# Substitutions in an antibody Fv against an anti-sigma factor antagonist

The target was an anti-sigma factor antagonist from Verrucomicrobiota.

Target sequence: MQITKSEQGSWVVLTLVGKLDNTGAAELEAALLPLLTGGSVVLDFTEIEYVASSGFRALMVGLKQQTANQGRFVLAAMSEPVRRFFDIAGLGRVFKIVNTVQSVVDGGV

Starting Fv, numbered sequentially along each chain: VH: EVKLLESGGGLVKPGGSLKLSCTASGITISRSYMSWVRQIPEKRLEWVASIYTSGETSYPDSVAGRFTISRDNVRNILYLQMSSLRSEDTALYYCARGVFFDYWGQGTLVTVSS VL: DIVMTQAAFSNPVTLGTSASISCRSTKSLLYDDGASSLYWYLQKPGQSPQLLIYQGSYRYSGVPNRFSSSGSGTDFTLRISRVEAEDVGVYYCAQKMEYPYTFGGGTKLEIK

Co-folded model of the target and the binder:
């Protein structure tokens, strides 16, 4: 999986490409670790193909840690097929999910 | 609504070159995973190129070094530059959007014949 | 490369009955949760392919629930209950587990 970090305003943007399987989830956790400090983090899901159980666990860890630090943790730009993985897993209302990265940067999410 | 329209196909001799275009509306190509997939008439589908939002590209061995996927982000056009064409490259060439190939154009026919 | 294998023709079916289309892969397509990196596309006569099923068993938006897919990591079946005239075409399976992405040879569904 490829992970690209950028900044837009006060948000750290992680652009994710590929699959959140065992390998991709481990790579995501490693990229998230230095960012889980109570700031604002948005994950760009535009090119995510699948989220396996390990991927959901990595996302839950990120959410839990940011919540504990009073930070923001937002998922953005999911395709309808990818959003369905979250809904079937019962996690569609657990995360803050928005349509675009730009709406987070522009709005006060 | 997403619309993809391929063009630039035609008859070309073996060893020749051809550049295909895919015009897009309803999506921004620079923010989409984009691919070319070809079909031998009434037969097999074969993936031939992809470009990530980063601009990174990937190809199968059958076309690596001969085909180049690219894009014009200003005009919102996807390209496939084909060179060193062979008779086995004769196919209908589709552009496809997204990691699921959930939108396809109508295709443009490339015929490689002497 | 992962080879995807399909029979070229299904048995012709009567309208309103069920059809099954098989696909096999040379490697397992399983993720760690039991889902598979398997896709089904339909190409109706004179049309480009359209996505029916993604990631093993998920129906794409707008696909009727009479389409379903199941599998065991290497052996997959697309089932069409109550076949309609609009279901005529060629059905392709595909894998996106690893590069290069590969398609089956297609199975033509015929109506009696």
């Amino acid at each position: 999986m490829q992970i690209t970090k950028s900044e837009q305003g006060s948000w750290v943007v992680l652009t994710l490409v590929g699959k959140l399987d065992n390998t991709g989830a481990a790579e995501l956790e490693a990229a998230l670790l230095p960012l889980l400090t109570g700031g604002s983090v948005v994950l760009d899901f535009t090119e995510i193909e699948y989220v396996a159980s390990s991927g959901f666990r990595a996302l839950m860890v990120g959410l839990k840690q940011q919540t504990a630090n009073q930070g923001r943790f937002v998922l953005a730009a999911m395709s309808e097929p990818v959003r369905r993985f979250f809904d079937i897993a019962g996690l569609g209302r657990v995360f803050k999910i928005v349509n675009t990265v730009q709406s987070v940067v522009d709005g006060g999410v | 609504e997403v619309k993809l329209l391929e063009s630039g196909g035609g008859l070309v001799k073996p060893g020749g070159s051809l550049k295909l275009s895919c015009t897009a509306s309803g999506i921004t190509i620079s923010r989409s995973y984009m691919s070319w997939v070809r079909q031998i008439p009434e037969k097999r589908l074969e993936w031939v190129a992809s470009i990530y939002t980063s601009g990174e590209t990937s190809y199968p061995d059958s076309v690596a070094g001969r085909f180049t996927i690219s894009r014009d982000n200003v005009r919102n056009i996807l390209y496939l530059q084909m060179s060193s064409l062979r008779s086995e490259d004769t196919a209908l060439y589709y552009c496809a959007r997204g990691v699921f190939f959930d939108y396809w154009g109508q295709g443009t026919l490339v015929t490689v014949s002497s | 490369d992962i080879v995807m294998t399909q029979a070229a023709f299904s048995n012709p079916v009567t309208l309103g009955t069920s059809a099954s289309i098989s696909c096999r892969s040379t490697k397992s397509l399983l993720y760690d949760d039991g889902a598979s990196s398997l896709y089904w596309y339909l190409q109706k006569p004179g049309q480009s392919p359209q996505l029916l099923i993604y990631q093993g068993s998920y129906r794409y938006s707008g696909v009727p629930n009479r389409f379903s897919s199941s599998g065991s990591g290497t052996d997959f079946t697309l089932r069409i209950s109550r076949v309609e005239a609009e279901d005529v075409g060629v059905y392709y399976c595909a894998q996106k587990m690893e590069y290069p992405y590969t398609f089956g040879g297609g199975t033509k569904l015929e109506i009696k």

All structures and binding effects described here came from computation rather than measurement.

## Round 1: heavy Y33R

Heavy Y33R was predicted to come out far ahead of the starting design. In CDR-H1, heavy Tyr33 had rested against target Glu47. Arginine formed salt bridges with both Glu47 and Glu49 of that target loop. Its long, positively charged side chain probably suited the neighbouring carboxylates much better than a neutral ring did. This variant became the incumbent, the design on which further substitutions were made.

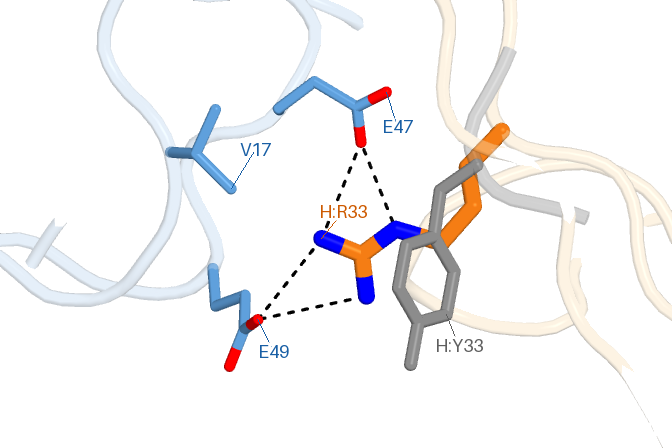
Heavy Y33R beside target Val17, Glu47 and Glu49, with the old side chain in gray, the new one in orange and target residues in blue. These views use one predicted model apiece and draw its polar contacts as dashes; the text follows the consensus of the predictions, so the two can differ.

## Round 2: heavy V99I + heavy F100W + light Y60V

For heavy V99I + heavy F100W + light Y60V, predicted binding deteriorated sharply relative to the incumbent. In CDR-H3, heavy Ile99 kept valine's contacts with target Glu47 and Glu49. Heavy Trp100 still met target Pro81, Val82 and Phe85, but lost phenylalanine's contact with Glu49. In CDR-L2, light Val60 gave up tyrosine's packing against target Pro81 and only grazed Arg84.

Light Tyr54 also lost its hydrogen bond to the target Pro81 backbone. Enlarging one aromatic residue while removing another may have disturbed the fit around this helix. The substitutions were discarded.

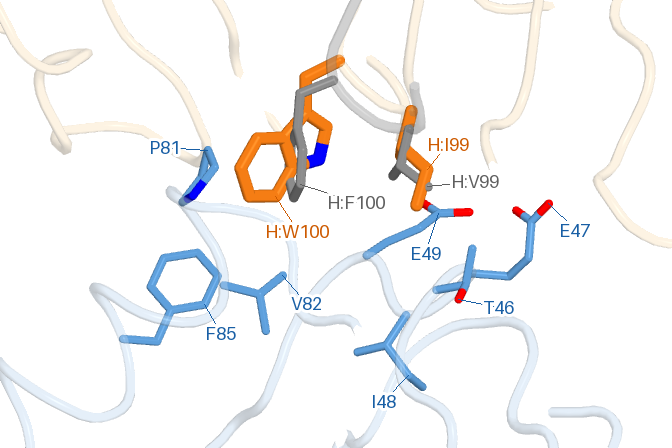
Heavy F100W and heavy V99I with target Glu47, Glu49, Pro81, Val82 and Phe85.

## Round 3: heavy S58N + light Y58F + light M97W

The heavy S58N + light Y58F + light M97W variant outperformed the incumbent in modelled binding. Light Tyr58, in CDR-L2, had lain against target Tyr50, Phe85 and Ile88. Phenylalanine kept those partners and added target Arg84, so a ring without a hydroxyl may have suited this largely hydrophobic patch.

Light Trp97, in CDR-L3, preserved methionine's main-chain hydrogen bond to target Lys19, while heavy position 58, in CDR-H2, made no lasting contact before or after. Elsewhere, heavy Arg33 gained a hydrogen bond to the target Glu47 backbone, and light Asp32 lost one to the target Asn22 backbone. No substitution could be credited alone, and all three were carried forward in the new incumbent.

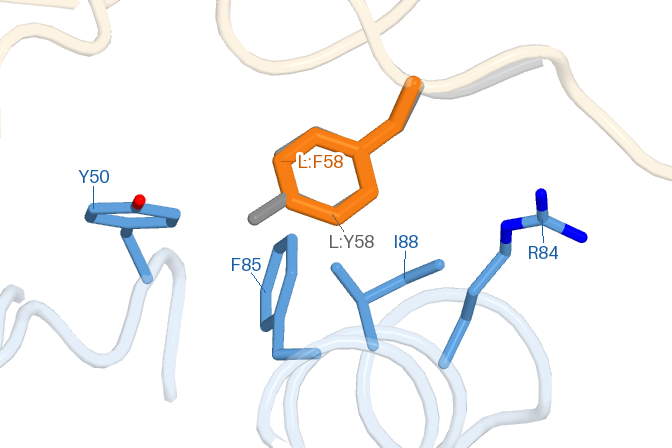
Light Y58F with target Tyr50, Arg84, Phe85 and Ile88.

## Round 4: light Y31L + light D32E + light W97L

If tested, light Y31L + D32E + W97L was expected to fall behind the incumbent. In CDR-L1, light Leu31 retained tyrosine's contacts with target Lys19 and Tyr50. The longer light Glu32 kept the hydrogen bond to target Ser54, added others with Asn22 and Tyr50, and reached Asp21 and Ala52. Light Leu97, however, lost the main-chain bond to target Lys19.

Light Asp33 switched its hydrogen bonding from target Tyr50 to Ser53, heavy Phe100 left target Phe85, and heavy Arg33 lost its bond to the target Glu47 backbone. The new contacts apparently did not repay these losses, and the incumbent stayed.

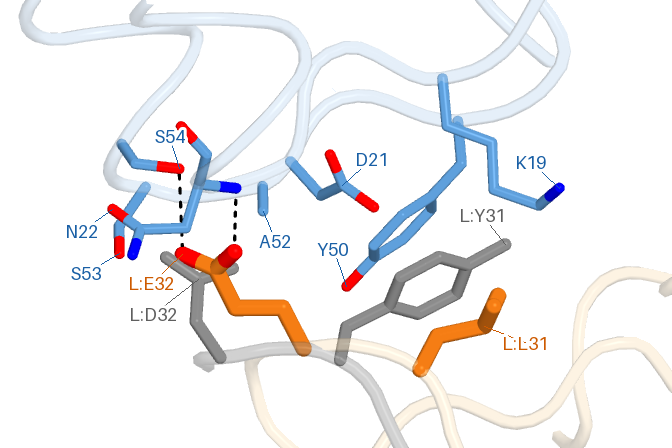
Light D32E and light Y31L with target Lys19, Asp21, Asn22, Tyr50 and Ser54.

## Round 5: heavy F100G

With heavy F100G, computed binding fell steeply from the incumbent's level. The ring of heavy Phe100 had spanned target Glu49 and the helical residues Pro81, Val82 and Phe85. With glycine, the Fv could not be placed reliably on the target. Removing the side chain probably emptied a hydrophobic contact and loosened CDR-H3, and phenylalanine was retained.

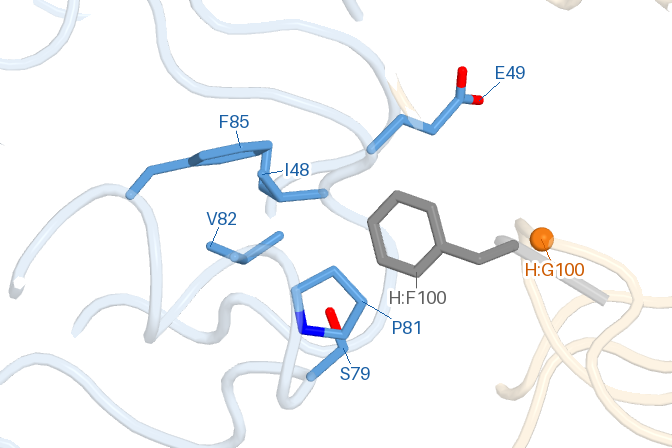
Heavy F100G with target Glu49, Pro81, Val82 and Phe85.

## Round 6: heavy T53D + light D33V + light Y101F

The heavy T53D + light D33V + light Y101F variant was predicted to underperform the incumbent by a wide margin. Heavy Thr53, in CDR-H2, had hydrogen-bonded to target Glu47 through both backbone and side chain. Light Asp33 had bonded to target Tyr50, while light Tyr101, in CDR-L3, only brushed target Glu49.

No dependable complex emerged, and the set was dropped. Aspartate may have repelled target Glu47, and valine had no polar group to offer target Tyr50.

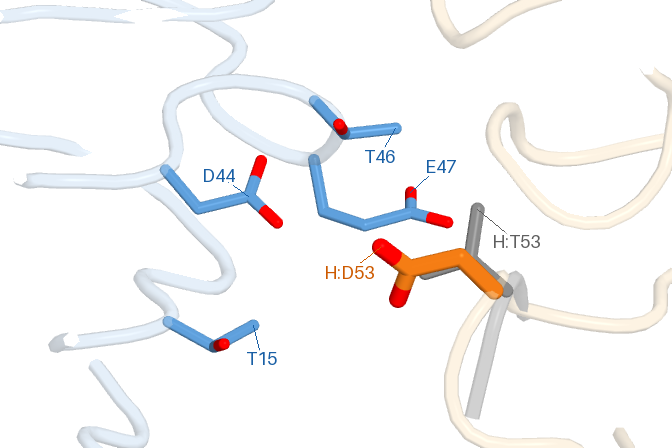
Heavy T53D with target Thr15, Asp44, Thr46 and Glu47.

## Round 7: heavy Y52T + light Q55S + light F58L

Heavy Y52T + light Q55S + light F58L was expected to finish far behind the incumbent. In CDR-H2, heavy Thr52 kept tyrosine's contact with target Glu47 but no longer reached Val17. In CDR-L2, light Ser55 stayed against target Tyr50 and Phe85 but lost glutamine's hydrogen bond to the Glu49 backbone. Light Leu58 held target Phe85 and Ile88 while losing Tyr50 and Arg84. Every replacement was smaller, suggesting that reach mattered here, and none was kept.

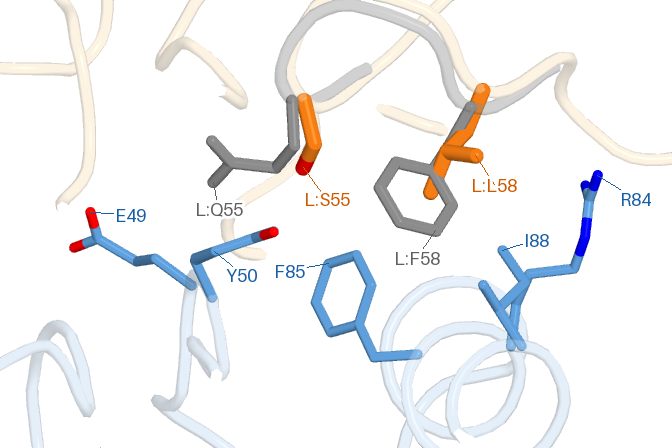
Light F58L and light Q55S with target Glu49, Tyr50, Arg84, Phe85 and Ile88.

## Round 8: heavy D102F

For heavy D102F, modelled binding deteriorated greatly against the incumbent. Heavy Asp102, in CDR-H3, had scarcely reached target Pro81, whereas phenylalanine settled against both Ser79 and Pro81. Although light Tyr31 and Tyr101 gained hydrogen bonds, heavy Phe100 lost target Phe85 and light Phe58 lost target Tyr50. The added bulk may have displaced more valuable aromatic packing, and aspartate stayed.

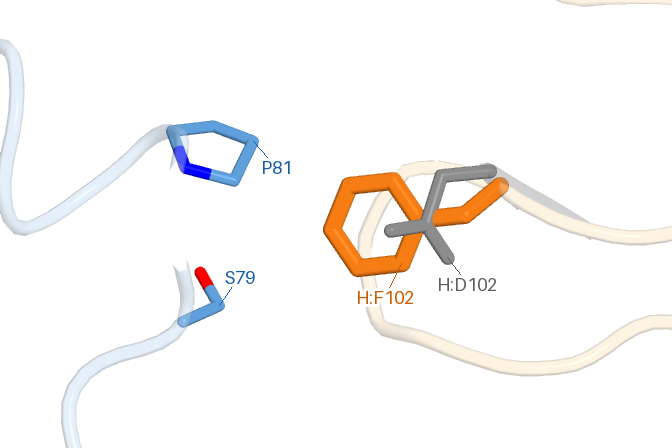
Heavy D102F with target Ser79 and Pro81.

## Round 9: heavy R33Y + light D33G + light F58Y

The heavy R33Y + light D33G + light F58Y variant fell far short of the incumbent in predicted binding. It restored two starting tyrosines, removing the charge that had paired with target Glu47 and Glu49 and returning a hydroxyl to light position 58. Glycine also deleted the light Asp33 side chain, which had met target Tyr50 and Ala52. The binding geometry was uncertain, but round 1 suggested that losing arginine contributed. The incumbent was unchanged.

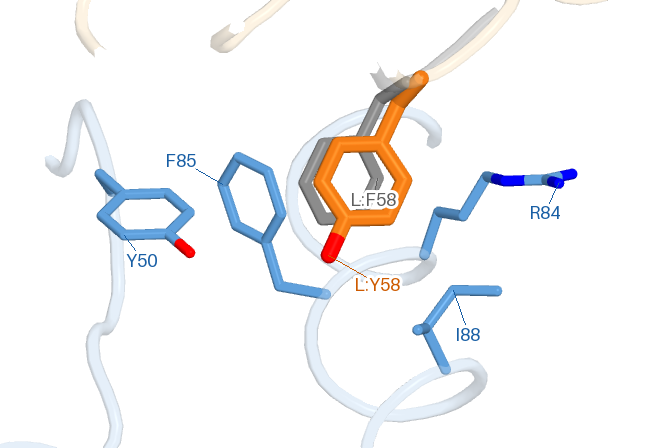
Light F58Y, with the variant laid onto the earlier design's pose, beside target Tyr50, Arg84, Phe85 and Ile88.

## Round 10: light Y31N + light Y39I + light F58K

In a test, light Y31N + Y39I + F58K was expected to trail the incumbent badly. Light Tyr31 had leaned on target Lys19 and Tyr50, and light Phe58 had covered the patch around target Phe85. Light Tyr39, in CDR-L1, had no persistent contact in the incumbent.

The variant had no trustworthy placement and was set aside. Losing aromatic surface may have hurt, as may putting lysine near hydrophobic residues and the positive target Arg84.

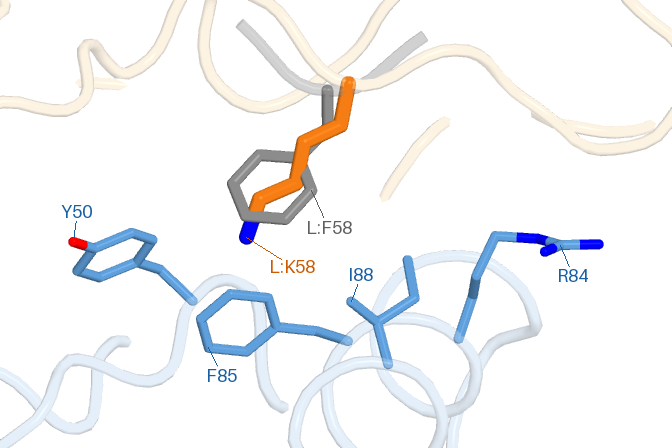
Light F58K with target Tyr50, Arg84, Phe85 and Ile88.

## Round 11: heavy R33H + heavy E56T + light D32T

With heavy R33H + heavy E56T + light D32T, computed binding dropped far below the incumbent's. Heavy His33 hydrogen-bonded to target Glu47, but the salt bridges disappeared, consistent with a shorter, mostly neutral side chain. Heavy Thr56, in CDR-H2, lost a faint contact with target Gln2. Light Thr32 lost the hydrogen bond to target Ser54 and only skimmed Asn22. Weaker polar anchoring on both chains was a plausible cause, and the set was rejected.

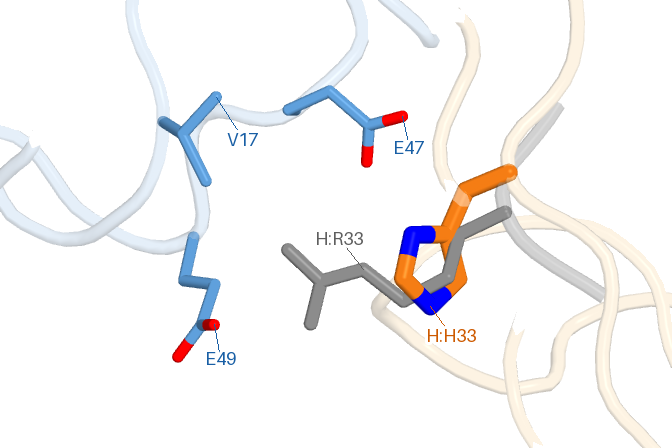
Heavy R33H with target Val17, Glu47 and Glu49.

## Round 12: heavy R33F + light D32Q + light Y39H

The heavy R33F + light D32Q + light Y39H variant greatly underperformed the incumbent in modelled binding. Heavy Phe33 touched target Glu47 but could not pair with its charge. Light Gln32 hydrogen-bonded to target Asn22 instead of Ser54, and light His39, like tyrosine, had no stable partner. Heavy Phe100 also lost target Phe85, and light Phe58 lost target Tyr50. Both charge pairing and packing seemed to suffer, and nothing was carried forward.

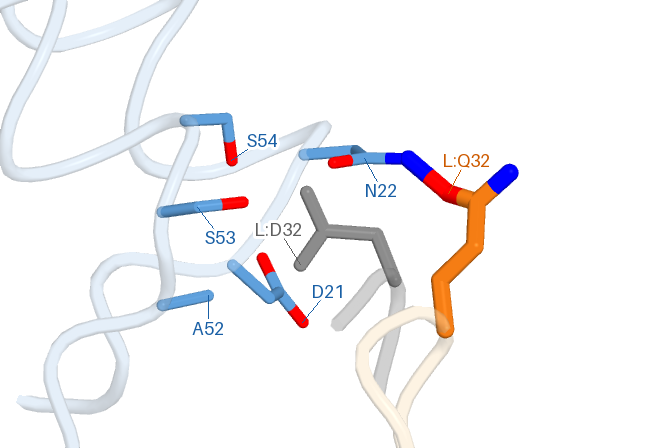
Light D32Q with target Asp21, Asn22, Ala52, Ser53 and Ser54.

## Round 13: light Y54P + light S61P + light Y101F

Light Y54P + S61P + Y101F was predicted to come out far behind the incumbent. Light Tyr54, although a framework residue, had lain against target Pro81 and Phe85 and hydrogen-bonded to the Pro81 backbone. Light Ser61 and Tyr101 had made only glancing contacts with target Glu80 and Glu49, respectively. No convincing arrangement was found for the variant, which was discarded. Besides removing a ring, the proline substitutions may have distorted the backbone around CDR-L2.

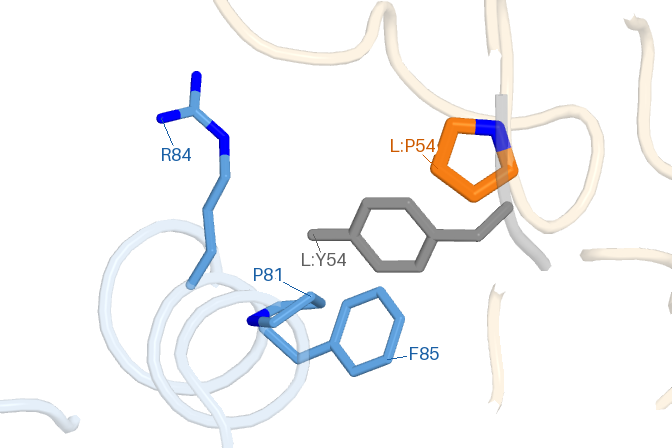
Light Y54P with target Pro81, Arg84 and Phe85.

## Round 14: light Y54V

For light Y54V alone, predicted binding declined sharply relative to the incumbent. Valine still touched target Pro81, but lost the hydrogen bond to its backbone and the contact with Phe85. Heavy Phe100 and light Phe58 also parted from target Phe85 and Tyr50, respectively. Light Tyr54 thus appeared both to grip the helix and to support neighbouring aromatic contacts, and it was retained.

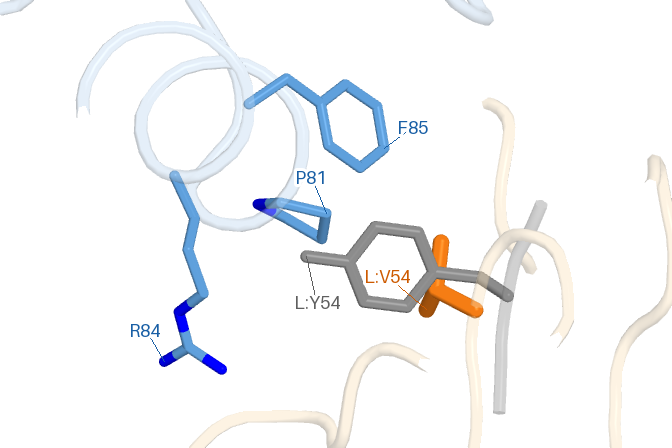
Light Y54V with target Pro81, Arg84 and Phe85.

## Round 15: heavy R33S + heavy F100L + light Y54W

The heavy R33S + heavy F100L + light Y54W variant lagged far behind the incumbent in computed binding. Serine lacked the length and charge that had engaged target Glu47 and Glu49. Beside target Pro81 and Phe85, leucine replaced a flat ring, and tryptophan brought extra bulk without tyrosine's hydroxyl. Any of these could have mattered, but the complex was too uncertain to show new contacts. The incumbent stood.

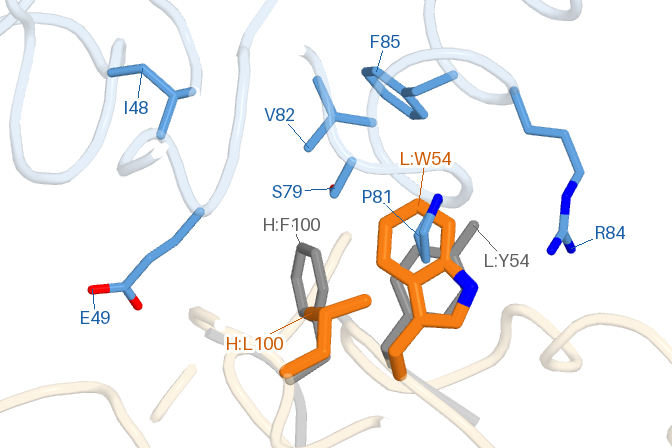
Heavy F100L and light Y54W with target Glu49, Pro81, Val82, Arg84 and Phe85.

## Round 16: heavy R33K + heavy F100W + light Y39W

If tested, heavy R33K + heavy F100W + light Y39W was expected to land far below the incumbent. Lysine preserved the charge facing the target glutamates, but lacked arginine's broad hydrogen-bonding group. The tryptophans enlarged heavy position 100, against the target helix, and light position 39, which had no regular target contact. Crowding was possible, although without a reliable structure or a separate test of lysine the cause stayed open. None was adopted.

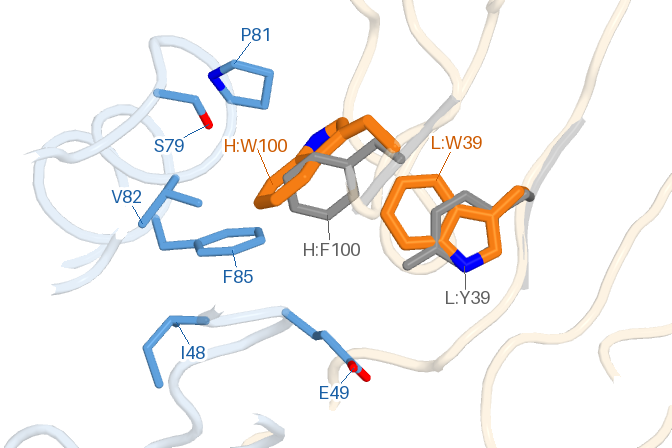
Heavy F100W and light Y39W, with the variant laid onto the earlier design's pose, beside target Glu49, Pro81, Val82 and Phe85.

## Round 17: light D32I

With light D32I, modelled binding deteriorated greatly relative to the incumbent. Isoleucine remained against target Asn22 but could not reproduce aspartate's hydrogen bond to Ser54. Heavy Arg33 also lost its bond to the target Glu47 backbone, while light Tyr31 gained one to target Lys19. A branched hydrophobic side chain probably fitted this polar site poorly, and aspartate was kept.

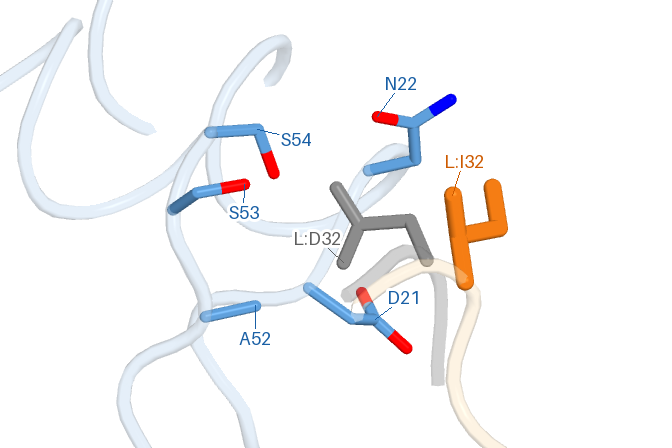
Light D32I with target Asp21, Asn22, Ala52, Ser53 and Ser54.

## The resulting design: heavy Y33R + heavy S58N + light Y58F + light M97W

The best design was the incumbent from round 3. Its interface was modelled with confidence, and its predicted binding was far better than that of the starting Fv.

Final sequence: VH: EVKLLESGGGLVKPGGSLKLSCTASGITISRSRMSWVRQIPEKRLEWVASIYTSGETNYPDSVAGRFTISRDNVRNILYLQMSSLRSEDTALYYCARGVFFDYWGQGTLVTVSS VL: DIVMTQAAFSNPVTLGTSASISCRSTKSLLYDDGASSLYWYLQKPGQSPQLLIYQGSFRYSGVPNRFSSSGSGTDFTLRISRVEAEDVGVYYCAQKWEYPYTFGGGTKLEIK

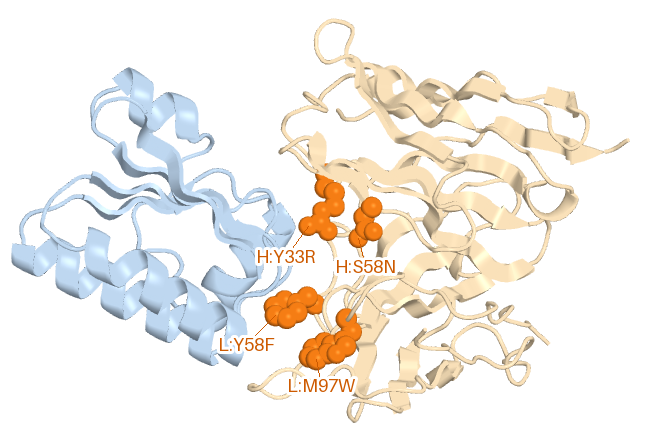
The whole final complex, with the target in pale blue, the binder in pale orange and side chains that differ from the start as orange spheres.

## What the predictions favored for this target

The clearest preference was for arginine at heavy position 33, facing target Glu47 and Glu49. Heavy Tyr52, Thr53 and Val99 and light Gln55 surrounded the same acidic loop with packing and hydrogen bonds, though none was changed alone.

Against the target helix carrying Pro81 and Phe85, the predictions favored aromatic rings. Single substitutions supported heavy Phe100 and light Tyr54, whereas light Phe58 improved the design only in company with heavy Asn58 and light Trp97. Near target Asn22 and Ser54, they favored light Asp32, a small hydrogen-bond acceptor. Glutamate there also bonded to target Ser54, but within a variant predicted to bind less well.

The predictions argued against removing the positive charge at heavy 33, stripping the rings from heavy 100 or light 54, making light 32 hydrophobic, or adding a bulky ring at heavy 102. New contacts did not improve predicted binding when established aromatic packing was lost in exchange.